Interviewer: The target is a four-helix bundle copper-binding protein from Bacteroidota.

Target sequence: MVNEKYKSCIDACNACIVSCKSCQKMCTQMDAKKMARCIQLCKECVSICRASSQLMTLDSESATAICKECAIICTKCAEECNKHDMADCKKCATACLKTAMLCNEM

Starting minibinder: EEPSFSERLISLVKKIIDEIRKRGANDEASRQIIAQLIILLFFLFRSDDEEEEEDDDDDDDDAAADLGLDAEQFIVIDRLA

This is the structural model for those sequences.
Amino acid sequence: MVNEKYKSCIDACNACIVSCKSCQKMCTQMDAKKMARCIQLCKECVSICRASSQLMTLDSESATAICKECAIICTKCAEECNKHDMADCKKCATACLKTAMLCNEM
Amino acid sequence: EEPSFSERLISLVKKIIDEIRKRGANDEASRQIIAQLIILLFFLFRSDDEEEEEDDDDDDDDAAADLGLDAEQFIVIDRLA
């Protein structure tokens, strides 16, 4: 049985994955060396959001705990992405902050 | 004082992997969860290990997520446990 409060967090994680992959691609095309920190955090964010989304879908006993760490990573990713004026980075930062908020409220 | 973010995450990852193994789960979703968590740990340690490689074992197989080598992921995880 899927917990109703997980649905919002799952949706946010999935949207965050899409935004972070787009941001990662754009940063690589512009200047991978200059944007290396942003690219790395986007990759971390994608990995933990995927794991969190899947664990919530399984109603794993670890879902709340992994979401807590997901919120931390997403916050760091958003802070880094906000340092850059590209539209994809701003969109990623917004999605990551929404995910962090929802994961913390679980 | 408090465990670092990396230490907490490593502990949590080990707990999750143990849960999946106890369930006898080897479906695609379970394998993907393990792969994503291993990839995440690799990224975190890559950031920190320009001077201090002694913190962890040097098993850095990051191709597993790209190639879908799920059976070999279970072997690596078994060594961590």
């Amino acid at each position: 049985m899927v917990n109703e409060k997980y649905k919002s967090c799952i949706d946010a994680c999935n949207a965050c994955i899409v935004s972070c992959k787009s941001c990662q691609k754009m940063c690589t095309q512009m200047d991978a060396k200059k944007m290396a920190r942003c690219i790395q955090l986007c990759k971390e964010c994608v990995s933990i959001c995927r794991a969190s989304s899947q664990l919530m879908t399984l109603d794993s006993e670890s879902a709340t705990a992994i979401c807590k760490e997901c919120a931390i990573i997403c916050t760091k990713c958003a802070e880094e992405c906000n340092k850059h004026d590209m539209a994809d980075c701003k969109k990623c930062a917004t999605a990551c902050l929404k995910t962090a908020m929802l994961c913390n409220e679980m | 004082e408090e465990p670092s973010f990396s230490e907490r995450l490593i502990s949590l990852v080990k707990k999750i992997i143990d849960e999946i193994r106890k369930r006898g789960a080897n479906d695609e979703a379970s394998r993907q969860i393990i792969a994503q968590l291993i990839i995440l740990l690799f990224f975190l340690f890559r950031s920190d290990d320009e001077e201090e490689e002694e913190d962890d074992d040097d098993d850095d197989d990051d191709a597993a997520a790209d190639l879908g080598l799920d059976a070999e992921q279970f072997i690596v995880i078994d060594r961590l446990a």

Designer: Every structure and binding outcome here is predicted by computation, not measured.

Interviewer: Is binding diminished in the binder variant with p.Phe5Gln and p.Gln36Asp?

Designer: No, it is predicted to be enhanced, making this the incumbent, our best so far. In binder helix 1, Phe5 lay against target Glu69, Ile72 and Ile73; glutamine keeps Ile73 and hydrogen-bonds to Glu69, including its backbone. In helix 2, Asp36 retains contact with target Ser47 and Arg50 and adds a salt bridge to the arginine. Either change could outweigh the hydrogen bonds lost to target Ser62 and Gln54.

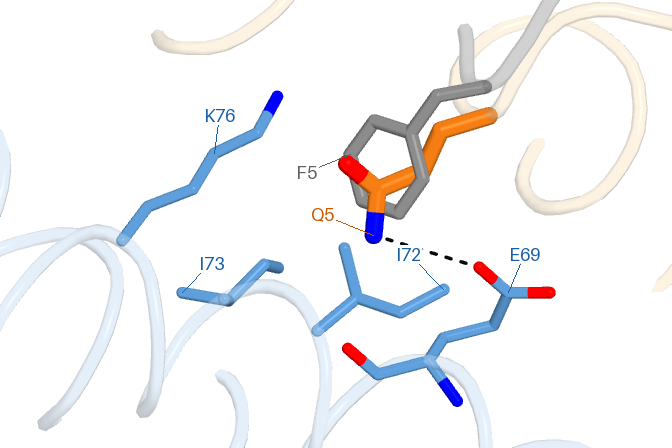
The p.Phe5Gln site beside target Glu69, Ile72, Ile73 and Lys76, with the old side chain gray, the new orange and target residues blue. Each close-up shows one of several predicted models, with close polar atoms joined by dashes; the description keeps to bonds found in a majority of the models.

Interviewer: What verdict would you give p.Glu19Pro, p.Ile33Phe, p.Phe43Pro and p.Arg46His together?

Designer: Unfavourable; predicted binding goes down, so the incumbent stays. Pro19 loses glutamate's hydrogen bond to target Ser60, and Pro43 abandons target Gln40, Lys43 and Glu44. Phe33 still meets target Gln54 and Leu55, while position 46 remains uninvolved. I suspect the prolines, which also tend to disrupt helices.

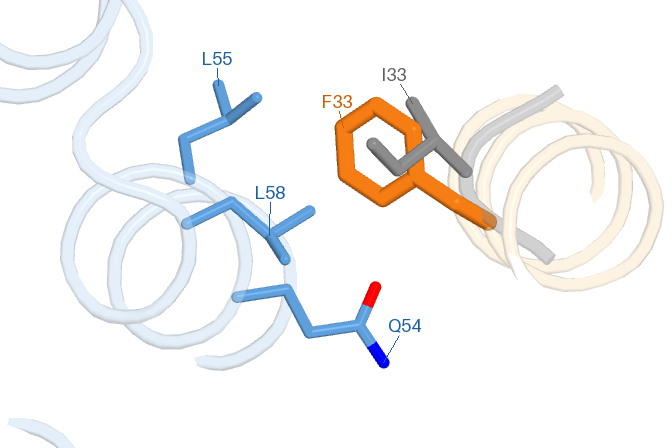
The p.Ile33Phe site with target Gln54, Leu55 and Leu58, the old binder overlaid on the new pose.

Interviewer: Describe the consequence of p.Ala25Ile with p.Phe43Leu.

Designer: Improvement, by prediction, and both carry forward. Ile25, in a binder loop, grazes target Leu58, with which alanine had no lasting contact. Leu43 preserves phenylalanine's contacts with target Gln40, Lys43 and Glu44, including the backbone hydrogen bond to Gln40. An aromatic ring seems unnecessary there, though either mutation could supply the gain.

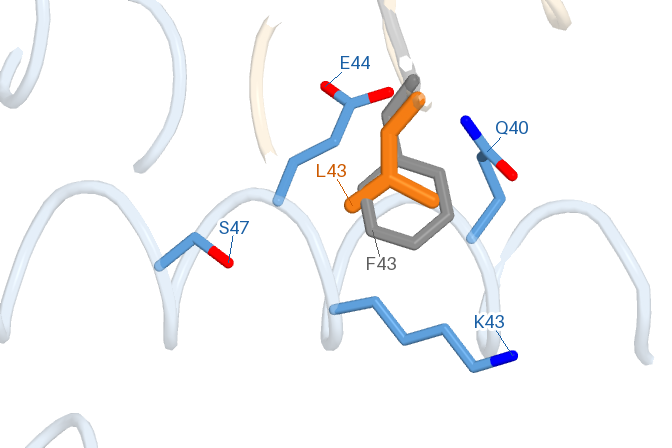
The p.Phe43Leu site with target Gln40, Lys43, Glu44 and Ser47.

Interviewer: Is p.Leu9Val with p.Ala29Gly a gain or a loss?

Designer: Seemingly neither; a predicted wash, and we keep neither. The shorter Val9 only skims target Glu69, where leucine rested against it. Position 29 stays marginal to target Gln54.

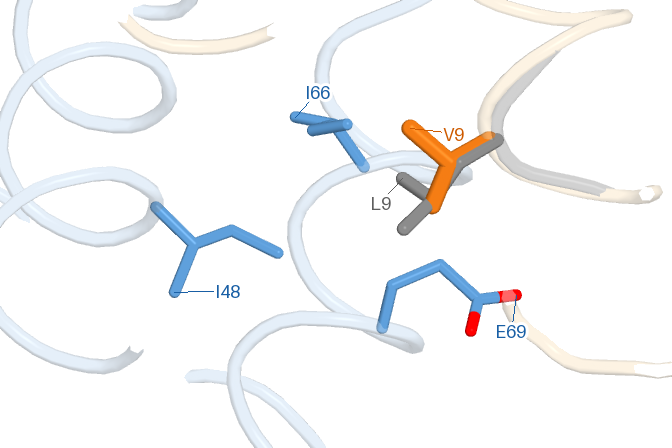
The p.Leu9Val site with target Ile48, Ile66 and Glu69.

Interviewer: Does p.Glu2Pro with p.Asp48Glu diminish binding?

Designer: No, predicted binding is enhanced, giving a new incumbent. Neither binder position, in the opening loop or helix 2, holds onto the target before or after, so contacts don't explain it.

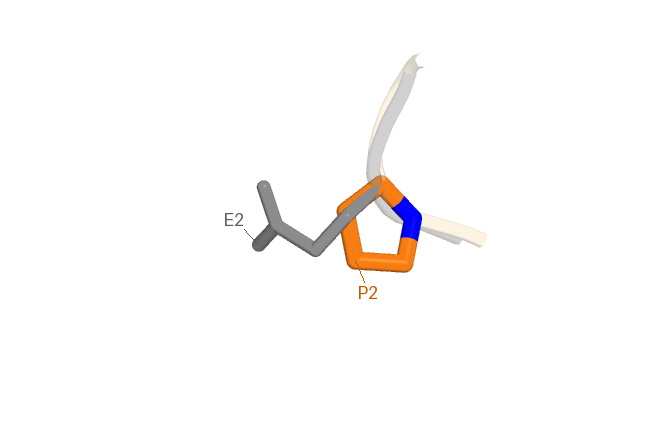
The p.Glu2Pro site, with no target residue near enough to draw.

Interviewer: Your verdict on p.Glu19Asp with p.Glu53Gln?

Designer: Unfavourable; predicted binding falls sharply, and the incumbent holds. Binder Glu19 hydrogen-bonded to Ser60 and the Glu61 backbone in a target loop. Aspartate, probably too short, loses those bonds but remains near Glu61's like charge. Binder Arg23 also releases the target Leu58 backbone, although binder Lys15 gains a salt bridge to Glu61. Position 53 stays off the interface.

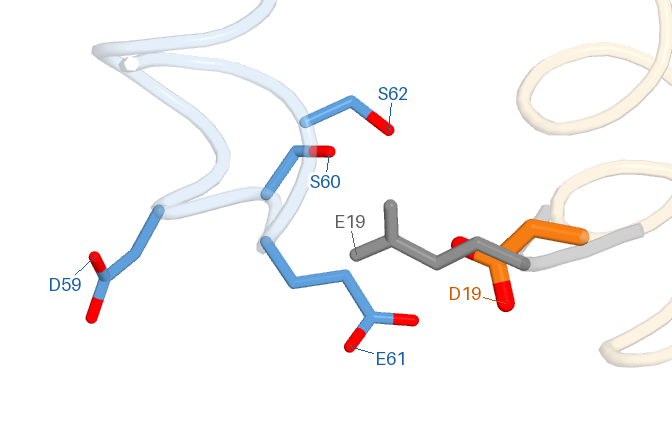
The p.Glu19Asp site with target Asp59, Ser60, Glu61 and Ser62.

Interviewer: What is the consequence of p.Leu9Ile with p.Glu52Phe?

Designer: None is predicted, so the incumbent remains. Ile9 sits against target Glu69 as leucine did, and position 52 engages nothing on the target. Binder Leu37 picks up target Ile66, without evident benefit.

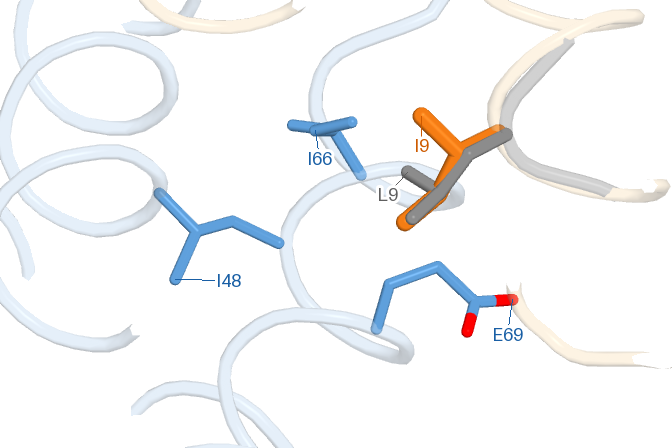
The p.Leu9Ile site with target Ile48, Ile66 and Glu69.

Interviewer: Would you call p.Arg23Gln with p.Gln32Ala a gain or a loss?

Designer: A large predicted loss, and it is discarded. Arg23, on binder helix 1, hydrogen-bonded to the target Leu58 backbone; the shorter glutamine loses contact. Binder Gln32 only brushed target Arg50 and Gln54, and alanine still brushes Gln54, so the arginine seems the costlier sacrifice.

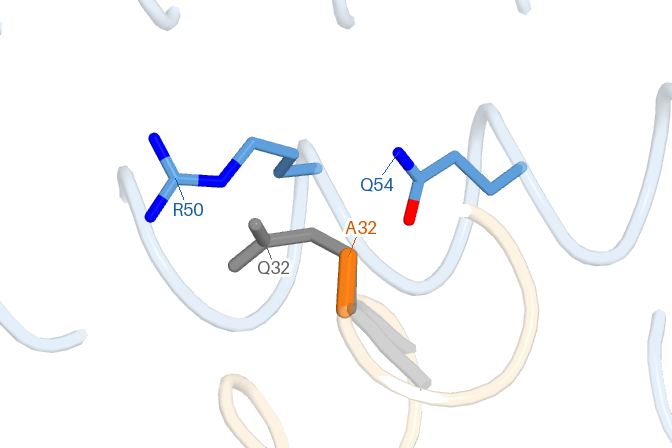
The p.Gln32Ala site with target Arg50 and Gln54.

Interviewer: Is binding diminished by p.Arg23Tyr, p.Leu44Lys, p.Glu52Ala and p.Asp57Leu?

Designer: Yes, greatly in the prediction, so none is retained. Tyr23 gives up the bond to target Leu58 and merely grazes target Glu61. Binder Lys44 forms a salt bridge with target Glu44, which leucine hardly reached, but that doesn't rescue the variant. Positions 52 and 57 remain uninvolved, so suspicion again falls on losing Arg23.

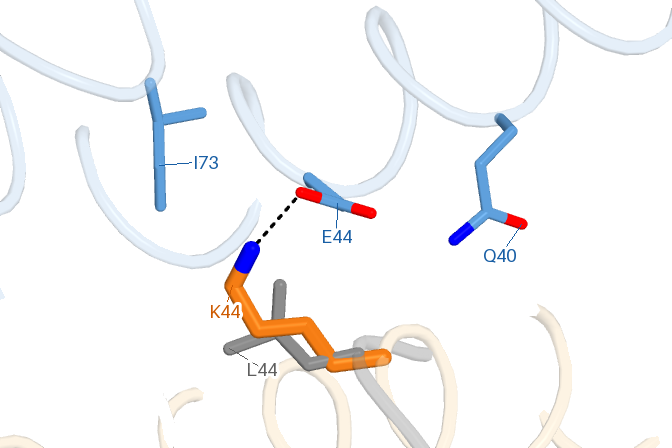
The p.Leu44Lys site with target Gln40, Glu44 and Ile73.

Interviewer: What verdict for p.Arg8Asn with p.Ile39Met?

Designer: Unfavourable; predicted binding drops steeply, and the incumbent stands. Binder Arg8 lay along target Glu69 in a salt bridge, whereas short, neutral asparagine scarcely reaches it. Position 39 just skims target Ser47 either way, so the broken charge pair is the likelier cause.

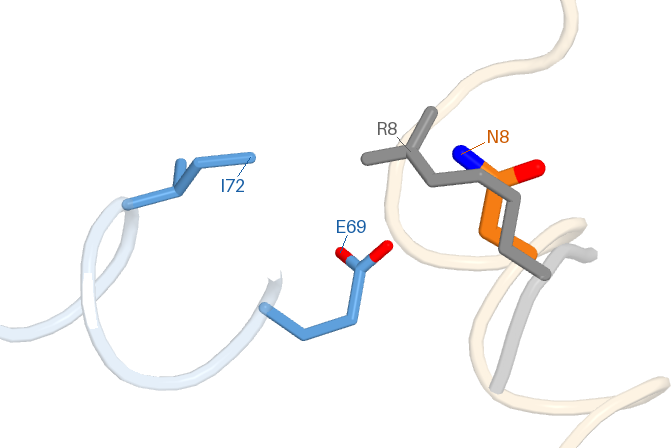
The p.Arg8Asn site with target Glu69 and Ile72.

Interviewer: Sum up p.Leu9Lys with p.Ile33Leu.

Designer: Decline, and a large one by prediction; neither is kept. Lys9 adds a salt bridge to target Glu69. Leu33 retains target Gln54 and Leu55, adding Ala51 and a backbone hydrogen bond to Gln54. However, the binder shifts, and its Gln5 loses target Glu69 and Ile73. New bonds may count for little if they unseat the binder, though either mutation could be responsible.

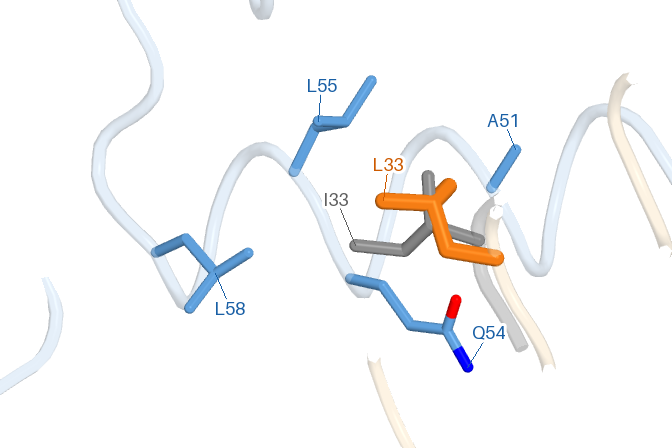
The p.Ile33Leu site with target Ala51, Gln54, Leu55 and Leu58.

Interviewer: Gain or loss for p.Glu1Asn, p.Leu9Ile, p.Gly24Lys and p.Ala63Val?

Designer: A predicted gain, and all join the incumbent. Ile9 keeps leucine's contact with target Glu69, and binder Leu37 again reaches target Ile66, but both happened earlier without benefit. The other positions, in loops and helix 3, have no lasting hold on the target, leaving the gain unexplained.

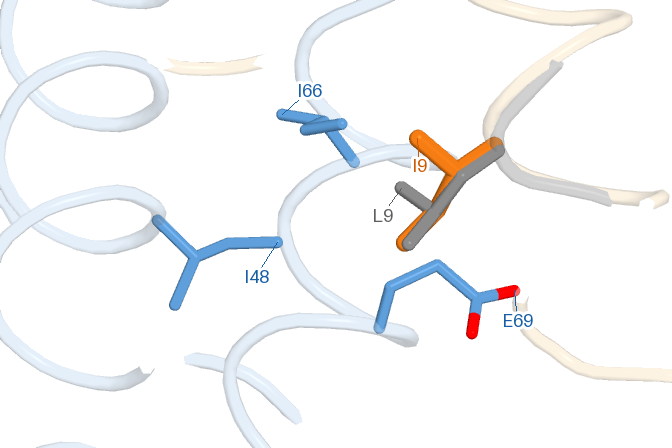
The p.Leu9Ile site with target Ile48, Ile66 and Glu69.

Interviewer: Do p.Leu12Glu, p.Arg23Lys, p.Ile33Asn and p.Leu43Met diminish binding?

Designer: Yes, severely in the model, so the incumbent survives. Glu12 gains a hydrogen bond to target Ser62 but puts charge against nonpolar Ala65 and Ile66, where leucine sat. Lys23, though still positive, loses target Leu58. Asn33 keeps target Leu55 but not Gln54, and Met43 keeps leucine's neighbours without the backbone bond. Binder Glu19 also loses its hydrogen bonds, so blame cannot be assigned singly.

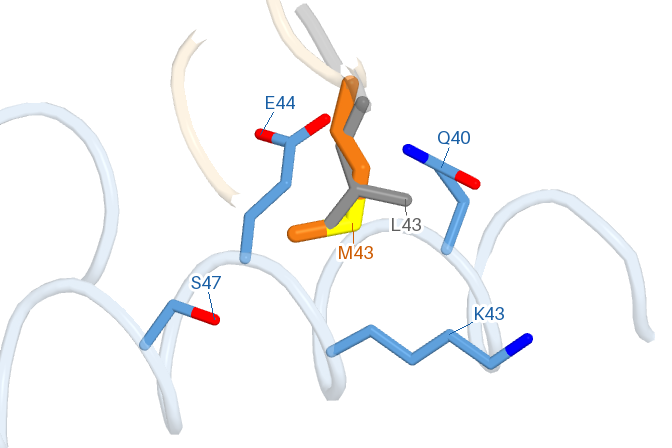
The p.Leu43Met site with target Gln40, Lys43, Glu44 and Ser47.

Interviewer: How would you judge p.Glu19Lys, p.Arg23Ala, p.Asp36Glu and p.Ser47Trp?

Designer: Unfavourable; predicted binding plunges, and all are dropped. Lysine might seem suited to target Glu61, but Lys19 only grazes it and forfeits glutamate's hydrogen bonds, while Ala23 loses target Leu58. Glu36 keeps the salt bridge to target Arg50 and adds a hydrogen bond to target Ser47. Trp47 leans on target Arg37 and Gln40, where serine made little contact. Those additions apparently cannot compensate.

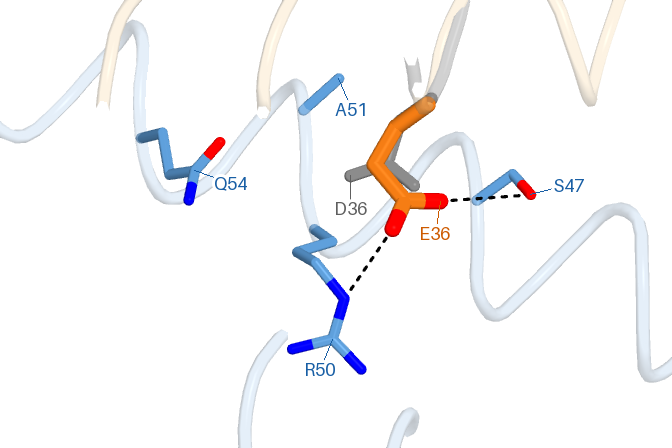
The p.Asp36Glu site with target Ser47, Arg50, Ala51 and Gln54.

Interviewer: A word for p.Ala29Val with p.Leu40Met?

Designer: Decline, the prediction says, so the incumbent continues. Position 29 trades a faint touch on target Gln54 for one on Leu58. Met40 keeps leucine's contacts with target Glu44, Ile48 and Ile73 and adds Ser47, while binder Gln32 gains a hydrogen bond to target Gln54. These contacts don't account for the drop.

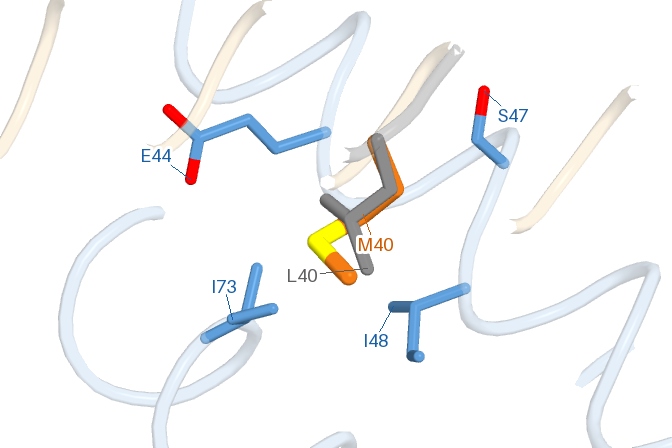
The p.Leu40Met site with target Glu44, Ser47, Ile48 and Ile73.

Interviewer: Is p.Ile16Tyr with p.Glu19Asp a gain or a loss?

Designer: A predicted loss, and neither carries forward. Binder Ile16 touched target Leu55 and Ser62; the bulkier tyrosine keeps only Leu55. Asp19 again loses its bonds to the target loop, and binder Arg23 again releases target Leu58. That repetition suggests Glu19 helps hold Arg23 in position.

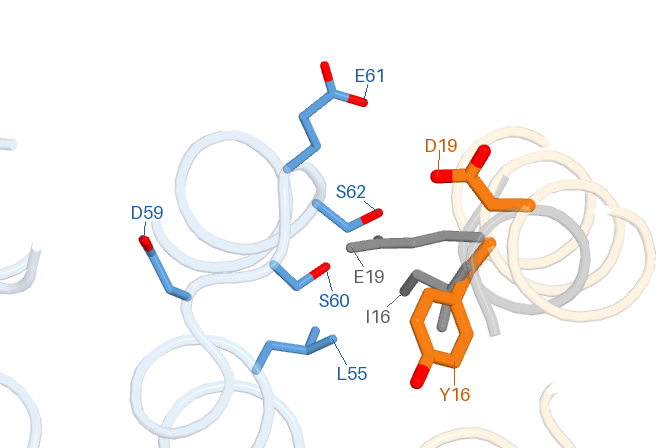
The p.Ile16Tyr and p.Glu19Asp sites with target Leu55, Asp59, Ser60, Glu61 and Ser62.

Interviewer: Is binding diminished with p.Gln5Leu and p.Asp36Asn?

Designer: No, predicted binding is about level, and the incumbent stays. Leu5 rests against target Glu69 and Ile73 without glutamine's hydrogen bonds. Asn36 still meets target Ser47 and Arg50 without the salt bridge. Binder Gln32 gains a hydrogen bond to target Gln54, while binder Leu37 loses target Ile66. The polar links at 5 and 36 therefore look dispensable here.

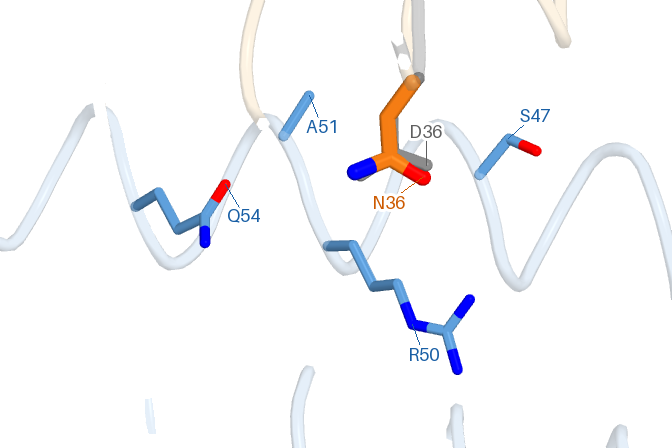
The p.Asp36Asn site with target Ser47, Arg50, Ala51 and Gln54.

Interviewer: Which design is best overall?

Designer: The incumbent completed by p.Glu1Asn, p.Leu9Ile, p.Gly24Lys and p.Ala63Val. It is predicted to bind far better than the start, with a confidently modelled interface.

Final sequence: NPPSQSERIISLVKKIIDEIRKRKINDEASRQIIADLIILLFLLFRSEDEEEEEDDDDDDDDVAADLGLDAEQFIVIDRLA

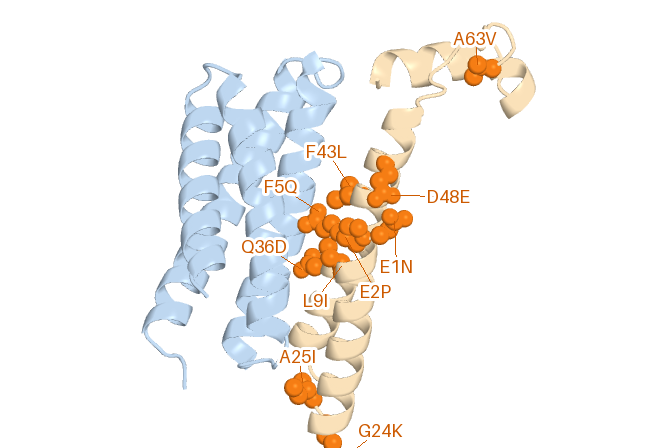
The final complex, with the target pale blue, the binder pale orange and side chains differing from the start as orange spheres.

Interviewer: What does this target want from a binder?

Designer: The predictions favour long, charged side chains on binder helix 1: Arg8 paired with target Glu69, Glu19 bonded to the target's Ser60 and Glu61, and Arg23 reaching the target Leu58 backbone. Every variant replacing one of these fared worse, though always with other mutations present.

The favoured design also lays aliphatic side chains along the target's helices: binder Leu12, Ile16, Ile33, Leu37 and Leu40 cover target Ile48, Ala51, Leu55, Ala65, Ile66 and Ile73. Binder Ile25 meets target Leu58, and binder Leu43 lies against target Gln40, Lys43 and Glu44. There is latitude for glutamine or leucine at binder position 5, leucine, isoleucine or valine at 9, and aspartate or asparagine at 36.

The predictions argue against prolines within the contacting helices, charges at binder positions 9 and 12, and even conservative swaps at 19 and 23. Extra salt bridges did not rescue variants that lost established hydrogen bonds.